The site on FAM136A from Nannochloropsis gaditana posed a mixed chemical problem. Its helices presented leucine, valine and methionine side chains among many glutamines and several acidic residues, so a binder had to cover nonpolar surface without stranding polar groups. Nothing was tested at the bench; all structures and effects on binding were computed.

Target sequence: MTDPQARLQAAVTTCMDKLDRAYIRKLSKNAYSCMAACHDHSSYTSQDVQQCVGACSTGLQEINALISNELQYFQNRLQRCQQSCEDEVRDTQAKAGGGKPDPSQQAKLQGIYDKCVGKCVDTHLPLVNAMEAKLAGECKKRL

Starting 84-residue minibinder: MTLEELLEKARRGERLSDEELKELFRLNRERRKAGARKTPEERRELQEIASILLEQIKRVAKEHPMVGRVLIAFIAMLMIDAFA

This is the structural model for those sequences.
Amino acid sequence: MTDPQARLQAAVTTCMDKLDRAYIRKLSKNAYSCMAACHDHSSYTSQDVQQCVGACSTGLQEINALISNELQYFQNRLQRCQQSCEDEVRDTQAKAGGGKPDPSQQAKLQGIYDKCVGKCVDTHLPLVNAMEAKLAGECKKRL
Amino acid sequence: MTLEELLEKARRGERLSDEELKELFRLNRERRKAGARKTPEERRELQEIASILLEQIKRVAKEHPMVGRVLIAFIAMLMIDAFA
């Protein structure tokens, strides 16, 4: 079985790579072209050139913020789901008397936790697709 | 600087320098590689570290937009690693 953590990591990595290949490299190329053009103005002071260069990347600044916000939202959701898994283990342990578990009971509790975390991943993998679609739309607006 | 000192500085809302941010990344990688399964308390600590790193990287990405997206993607990996 594939590790649930690895499945999430692969999905997010794939999402970021797809956005990079389809949109962000083009936005970066446009920004570098813009920055290069800032150096063609013989009347600019050094400060004018720096200000010109800084303005060329506004779209990427916005995309970085949108990506950060989506990832933070995704993290918050995963954290809440994981906390429910910890609660399930605690509740199960309490029903068994609440004492320190022996190795057999510890293995059972670990199995409950692992199964619960796997369900968290299954539930949240489709949200990576929604995040990708949203961010793709925002990238397209700035091309 | 120790991991706790870096975390306290970030919690106060202070900006981490480039060297402090590099050190926080390094310490976080070492903590990720250490030991067997994480306790719930260790997982919450790693999640906090990832959240702090993401917040600091938002500031870096505003100042250096051309590299910010790569760093944000890296932090996303760290947040998911801390999940399980």
């Amino acid at each position: 079985m594939t590790d649930p953590q690895a499945r999430l990591q692969a999905a997010v990595t794939t999402c970021m790579d797809k956005l990079d290949r389809a949109y962000i490299r083009k936005l970066s190329k446009n920004a570098y072209s813009c920055m290069a053009a800032c150096h063609d103005h013989s009347s600019y002071t050094s400060q004018d050139v720096q200000q010109c260069v800084g303005a060329c990347s506004t779209g990427l600044q916005e995309i970085n913020a949108l990506i950060s916000n989506e990832l933070q939202y995704f993290q918050n959701r995963l954290q809440r789901c994981q906390q429910s898994c910890e609660d399930e283990v605690r509740d199960t342990q309490a029903k068994a008397g609440g004492g320190k578990p022996d190795p057999s009971q510890q293995a059972k509790l670990q199995g409950i936790y692992d199964k619960c975390v796997g369900k968290c991943v299954d539930t949240h993998l489709p949200l990576v697709n929604a995040m990708e679609a949203k961010l793709a739309g925002e990238c397209k607006k700035r091309l | 600087m120790t991991l706790e000192e870096l975390l306290e500085k970030a919690r106060r809302g202070e900006r981490l320098s480039d060297e402090e941010l590099k050190e926080l990344f390094r310490l976080n990688r070492e903590r990720r590689k250490a030991g067997a399964r994480k306790t719930p308390e260790e997982r919450r600590e790693l999640q906090e570290i990832a959240s702090i790193l993401l917040e600091q990287i938002k500031r870096v990405a505003k100042e250096h937009p051309m590299v910010g997206r790569v760093l944000i993607a890296f932090i996303a990996m760290l947040m998911i690693d801390a999940f399980a």

Each trial mutated the binder and was compared with the parent, the best design up to that point.

## Trial 1: P65T and R69T

In the binder's fourth helix, Pro65 lay against target Ser57, Leu60 and Gln61, while Arg69 formed a salt bridge with target Asp20. With threonine at both positions, the predicted effect was strongly negative. The complex could not be modelled reliably, leaving the cause unresolved.

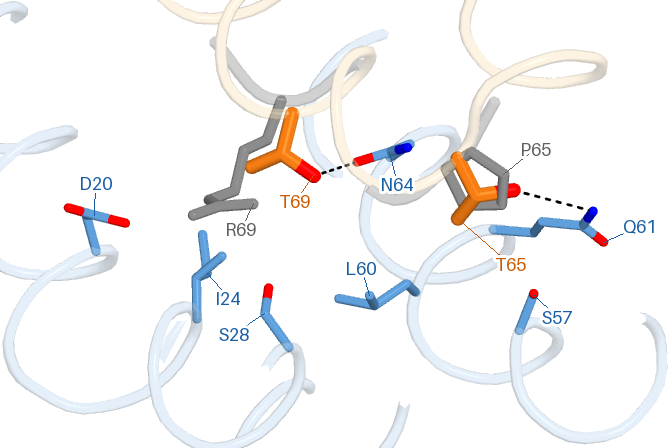
P65T and R69T near target Asp20, Leu60 and Gln61, with old side chains gray, new ones orange and target residues blue. Only one of the repeated predictions is pictured each time, with dashes for its possible hydrogen bonds; the discussion ignores those that don't recur across predictions.

## Trial 2: P40I and D81F

Pro40, in the third helix, grazed target Glu86, and Asp81, in the fourth, grazed target Gln5 and Gln9. The variant ranked lower. Ile40 reached target Val89 and Tyr113, but Phe81 found no stable partner. The binder shifted and its Arg43 lost bonds to target Glu86 and Tyr113, which may explain the decline.

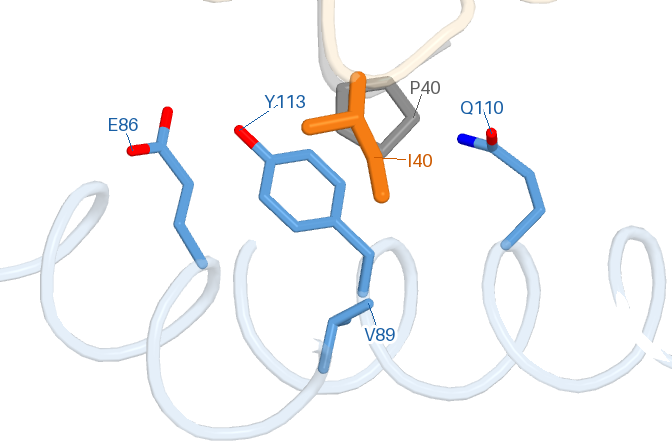
P40I near target Glu86, Val89 and Tyr113, with the old binder superimposed on the new pose.

## Trial 3: P65L and M66F

Pro65 was replaced again, together with Met66, which nestled among target Ala31, Tyr32, Met35 and Leu60. Predicted affinity was much lower, and no dependable binding mode emerged. Both unplaceable variants had lost Pro65, suggesting that its rigid ring mattered, although it was never changed alone.

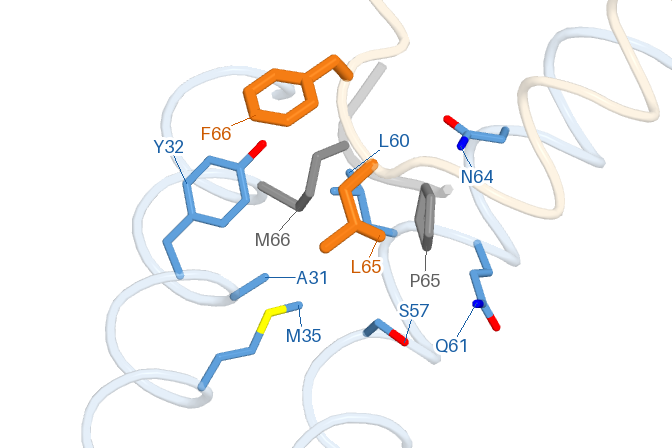
P65L and M66F beside target Tyr32, Met35, Leu60 and Gln61.

## Trial 4: Q47N

Gln47, in the third helix, touched target Gln79 and hydrogen-bonded to target Gln82. Shortening it left the ranking essentially unchanged, and the parent was retained. Asn47 kept both interactions, so either amide apparently sufficed.

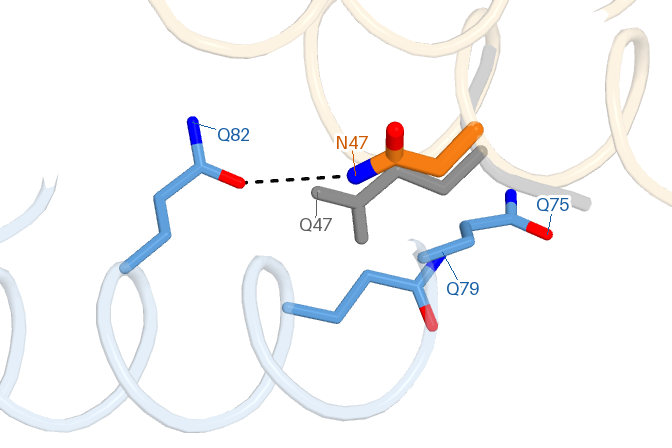
Q47N with target Gln75, Gln79 and Gln82.

## Trial 5: F83Y and A84E

At the binder's C-terminus, Phe83 sat against target Leu78, Gln82 and Val117, and Ala84 touched target Gln5. The double mutant was far inferior by the score, and its placement was uncertain. A hydroxyl among nonpolar side chains or the added charge could have been responsible.

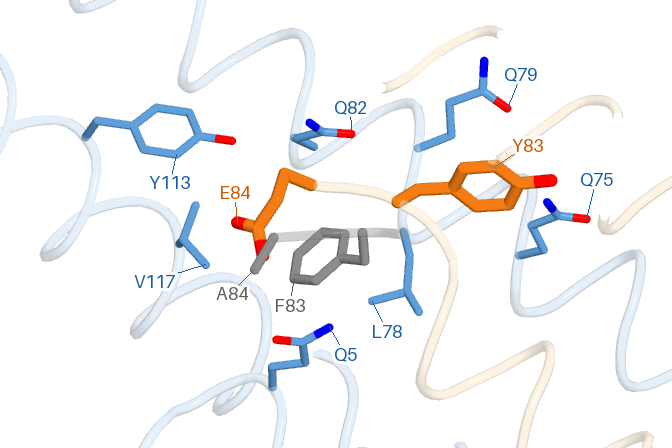
F83Y and A84E near target Gln5, Leu78 and Val117, with the variant superimposed on the earlier pose.

## Trial 6: A73R and M77E

In the fourth helix, Ala73 contacted target Met16, and Met77 covered target Gln9, Val12 and Thr13. The predicted effect was positive, and this variant became the parent. Both new residues only brushed the target, although binder Phe83 gained target Val121. Arginine and glutamate four positions apart can stabilize a helix, but the contacts themselves offered little explanation.

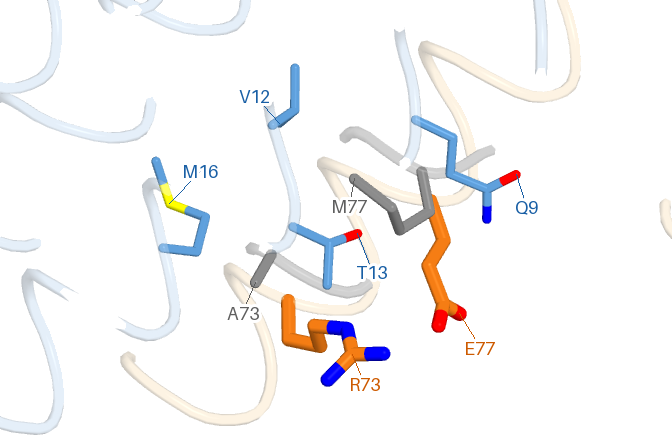
A73R and M77E facing target Gln9, Val12, Thr13 and Met16.

## Trial 7: Q47R and L54I

Two third-helix residues changed: Gln47, beside target Gln79 and Gln82, and Leu54, which rested on target Gln72. The pair ranked higher and was carried forward. Arg47 kept its glutamine partners, reached target Gln83 and formed a salt bridge with target Glu86, which binder Arg44 relinquished. Ile54 added target Gln75. Broader coverage of these glutamines probably helped, though neither mutation was isolated.

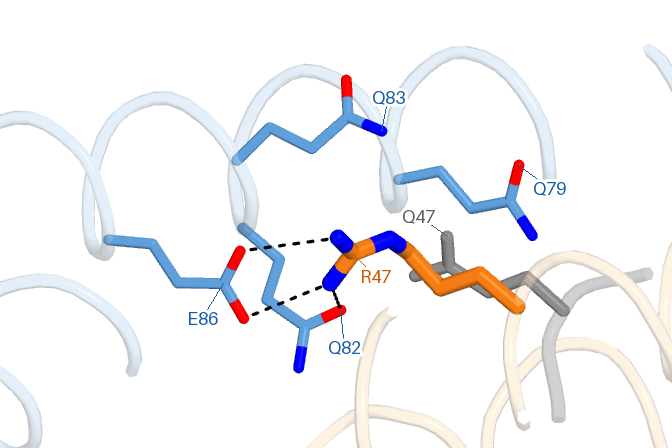
Q47R among target Gln79, Gln82, Gln83 and Glu86.

## Trial 8: R69W

Arg69 paired with target Asp20 and touched target Ile24, but lay near the like charge of target Arg25. Tryptophan made no appreciable difference to predicted affinity and was not kept. It hydrogen-bonded to Asp20 and spread over target Met16, Ile24 and Ile67, perhaps just compensating for the lost salt bridge.

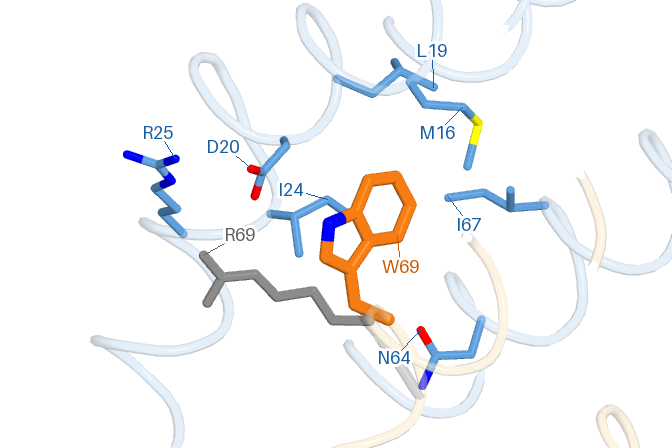
R69W near target Met16, Asp20, Ile24, Arg25 and Ile67.

## Trial 9: P40M

Pro40, in marginal contact with target Glu86, was now replaced alone. The variant ranked level with the parent, which stayed. Met40 lay across target Glu86, Val89 and Arg90, but extra contact at this edge seemed to be worth little.

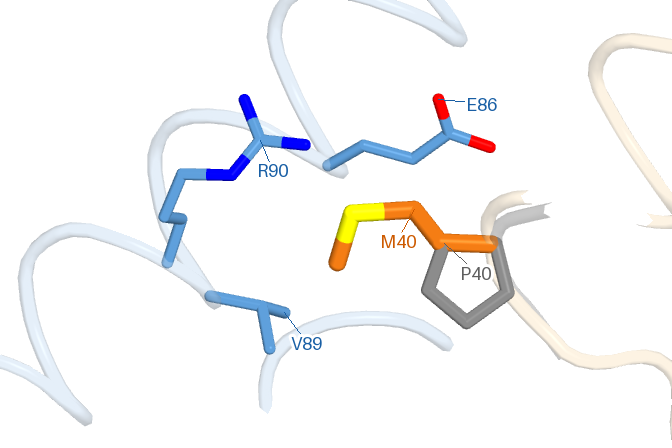
P40M against target Glu86, Val89 and Arg90.

## Trial 10: P40Q and K58L

Pro40, still skimming target Glu86, was mutated alongside Lys58, a third-helix residue that touched target Ser68 and hydrogen-bonded to target Asn69 and Gln72. Predicted affinity was far lower. Gln40 settled against Glu86, while Leu58 kept nonpolar contact but could form neither hydrogen bond, a plausible source of the penalty.

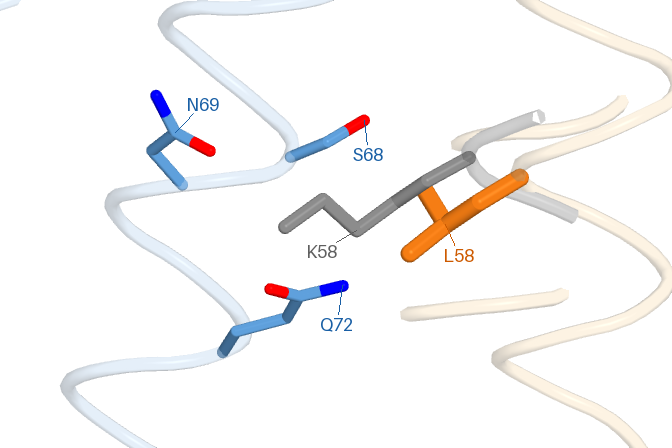
K58L beside target Ser68, Asn69 and Gln72.

## Trial 11: K58L and F83W

Lys58, the donor to target Asn69 and Gln72, was changed with Phe83, whose neighbors included target Leu8, Leu78, Val117 and Val121. This combination ranked much lower. Trp83 retained those four, added target Cys120 and bonded to the Leu78 backbone, whereas Leu58 touched only target Ser68. Two large losses sharing K58L implicated the missing amine, without clearing the tryptophan.

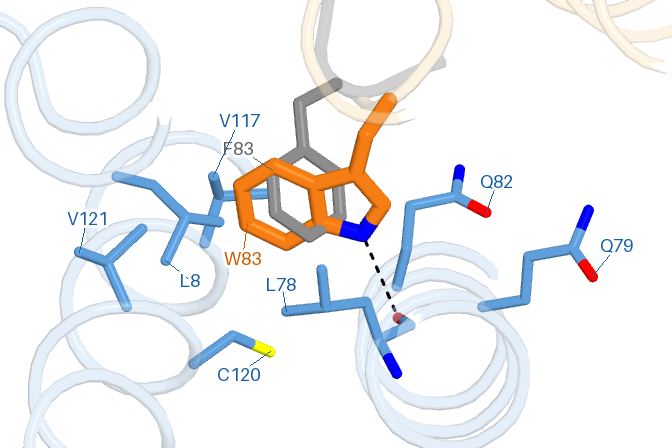
F83W among target Leu8, Leu78, Val117, Cys120 and Val121.

## Trial 12: R69W and M79I

Replacement of Arg69, the partner of target Asp20, was combined with a change at Met79, which contacted target Val12, Leu71, Phe74 and Gln75 from the fourth helix. The result was superior by the score and became the parent. Trp69 repeated its earlier contacts, and Ile79 kept all but Val12, which binder Ile80 picked up. Since R69W alone had been neutral, the gain presumably came from the more compact, branched isoleucine or from the pairing.

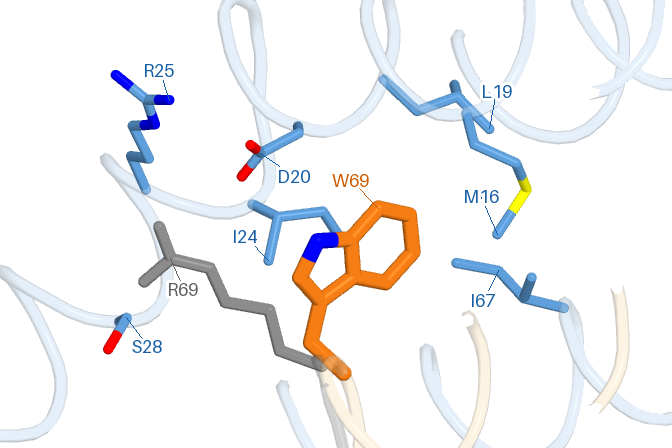
R69W near target Met16, Asp20, Ile24 and Ile67.

## Trial 13: R47S and I72W

Arg47 engaged target Gln79, Gln82 and Glu86, while Ile72, in the fourth helix, touched target Asn64 and Ile67. The predicted effect was neutral, so neither mutation was adopted. Ser47 gave up the salt bridge but bonded to target Gln75 and Gln79; Trp72 bonded to Asn64 and extended to target Ser68 and Leu71. Gains and losses may have cancelled.

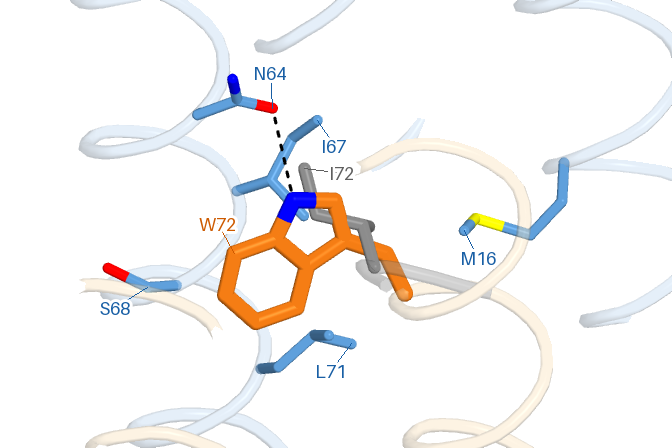
I72W alongside target Asn64, Ile67, Ser68 and Leu71.

## Trial 14: R73F and I79M

By now, Arg73 lay on target Met16 and formed salt bridges with target Asp17 and Asp20, and Ile79 contacted target Leu71, Phe74 and Gln75. The predicted effect of replacing both was negative. Phe73 kept only Met16, and Met79 exchanged Leu71 for target Leu78. Either the lost charge pairing or the return to methionine could account for this.

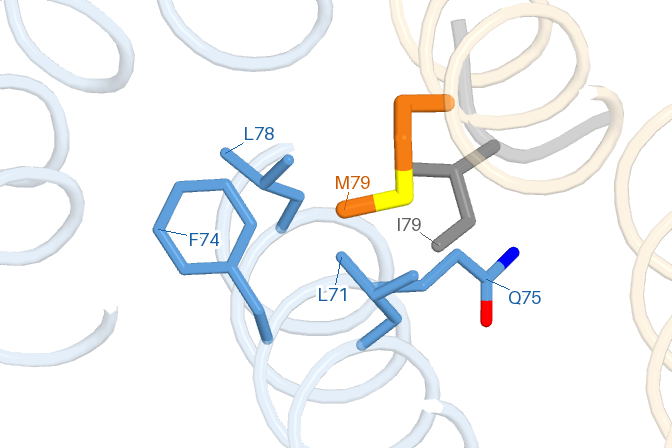
I79M with target Leu71, Phe74, Gln75 and Leu78.

## Trial 15: D18E

Asp18, in the binder's second helix, had no persistent contact with the target. Lengthening it gave higher predicted affinity, and the mutation was kept. Glu18 likewise stayed clear of the target, while several contacts elsewhere rearranged. Glutamate suits helices better than aspartate, so the benefit may have been indirect.

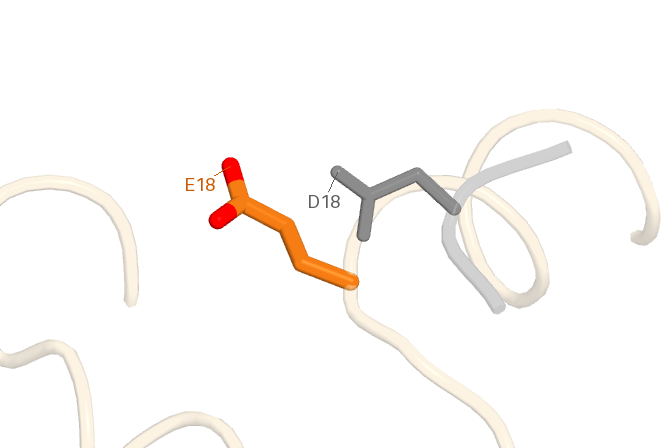
D18E, with the old binder superimposed on the new pose and no target residue near enough to draw.

## Trial 16: M66I and L78A

Met66 contacted target Ala31, Tyr32, Met35 and Leu60, whereas Leu78, also in the fourth helix, lacked a regular target partner. The variant was comparable by the score and was set aside. Ala78 remained out of contact, and Ile66 held only Tyr32 and Met35. Binder Pro65 picked up Leu60, possibly offsetting the shorter reach.

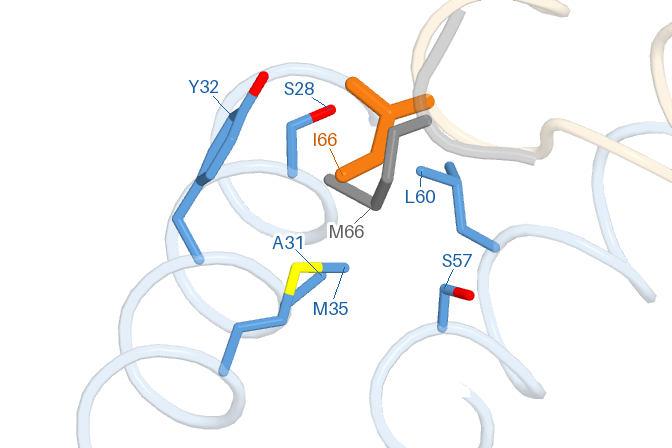
M66I near target Ala31, Tyr32, Met35 and Leu60.

## Trial 17: A36P and M66I

Met66, with the same four partners, was mutated together with Ala36, a loop residue making no lasting target contact. This design ranked lower. Pro36 gained no partner, and Ile66 retained only target Tyr32. Because M66I had just been tolerated, a proline-constrained loop or the combination was the likelier cause.

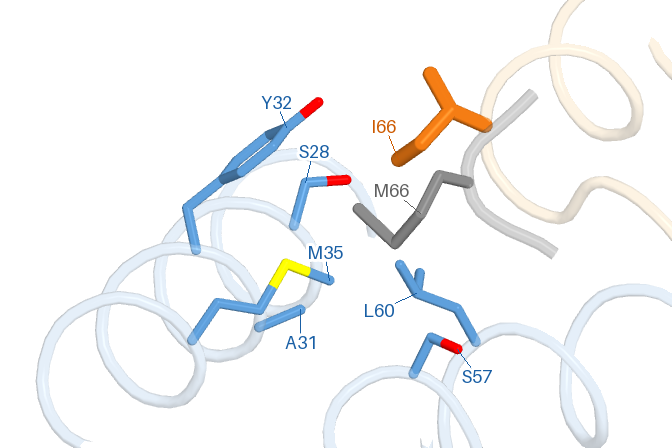
M66I beside target Ser28, Tyr32, Met35 and Leu60.

## Trial 18: L24A and E55Q

Leu24, in the second helix, did not engage the target, while Glu55, in the third, hydrogen-bonded to target Gln72. Predicted affinity hardly moved, and the parent stood. Ala24 stayed outside the interface and Gln55 preserved the bond, which apparently needed no charge.

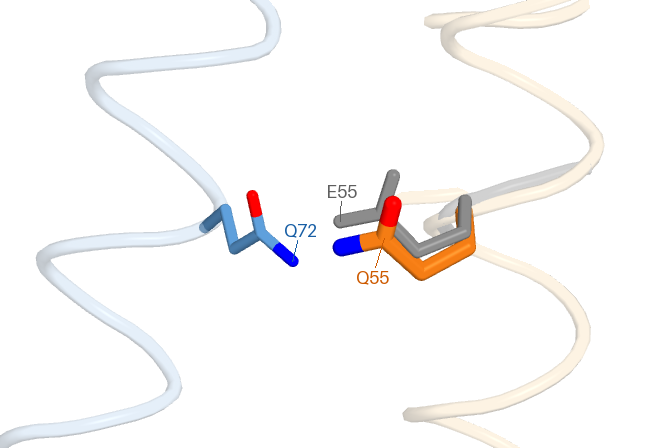
E55Q with target Gln72.

## The resulting interface

The best design came from trial 15 and carried D18E, Q47R, L54I, R69W, A73R, M77E and M79I. It ranked far above the start, with a confidently modelled interface.

Final sequence: MTLEELLEKARRGERLSEEELKELFRLNRERRKAGARKTPEERRELREIASILIEQIKRVAKEHPMVGWVLIRFIAELIIDAFA

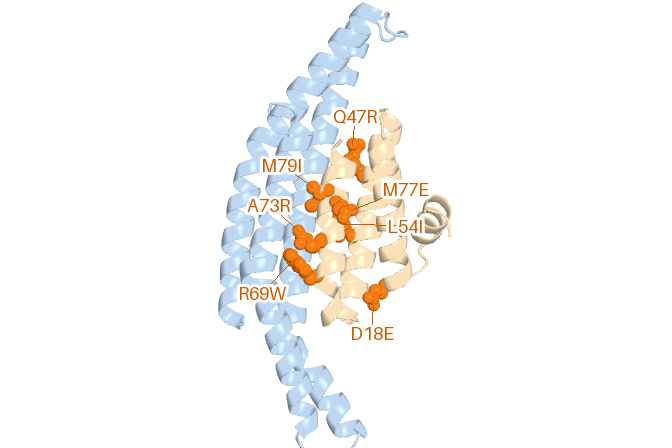
The final complex, with the target pale blue, the binder pale orange and side chains differing from the start as orange spheres.

The predictions favored a largely nonpolar face on the binder's fourth helix: Pro65 and Met66 near target Gln61 and Tyr32, Ile79 against target Leu71 and Phe74, and Phe83 among target Leu8, Leu78, Val117 and Val121. Position 69 accepted arginine or tryptophan, both able to bond to target Asp20, and Arg73 complemented that acid and target Asp17.

Along the third helix, the favored side chains were mostly long hydrogen-bond donors: binder Lys58 for target Asn69 and Gln72, and Arg43 and Arg47 for target Glu86, although position 47 tolerated alternatives. Loop residue Arg37 paired with target Asp114. The changes to avoid were chiefly replacing Pro65, making position 58 nonpolar and making the C-terminal pair more polar, each inferred only from double mutants. Additional contact at position 40 brought no predicted benefit.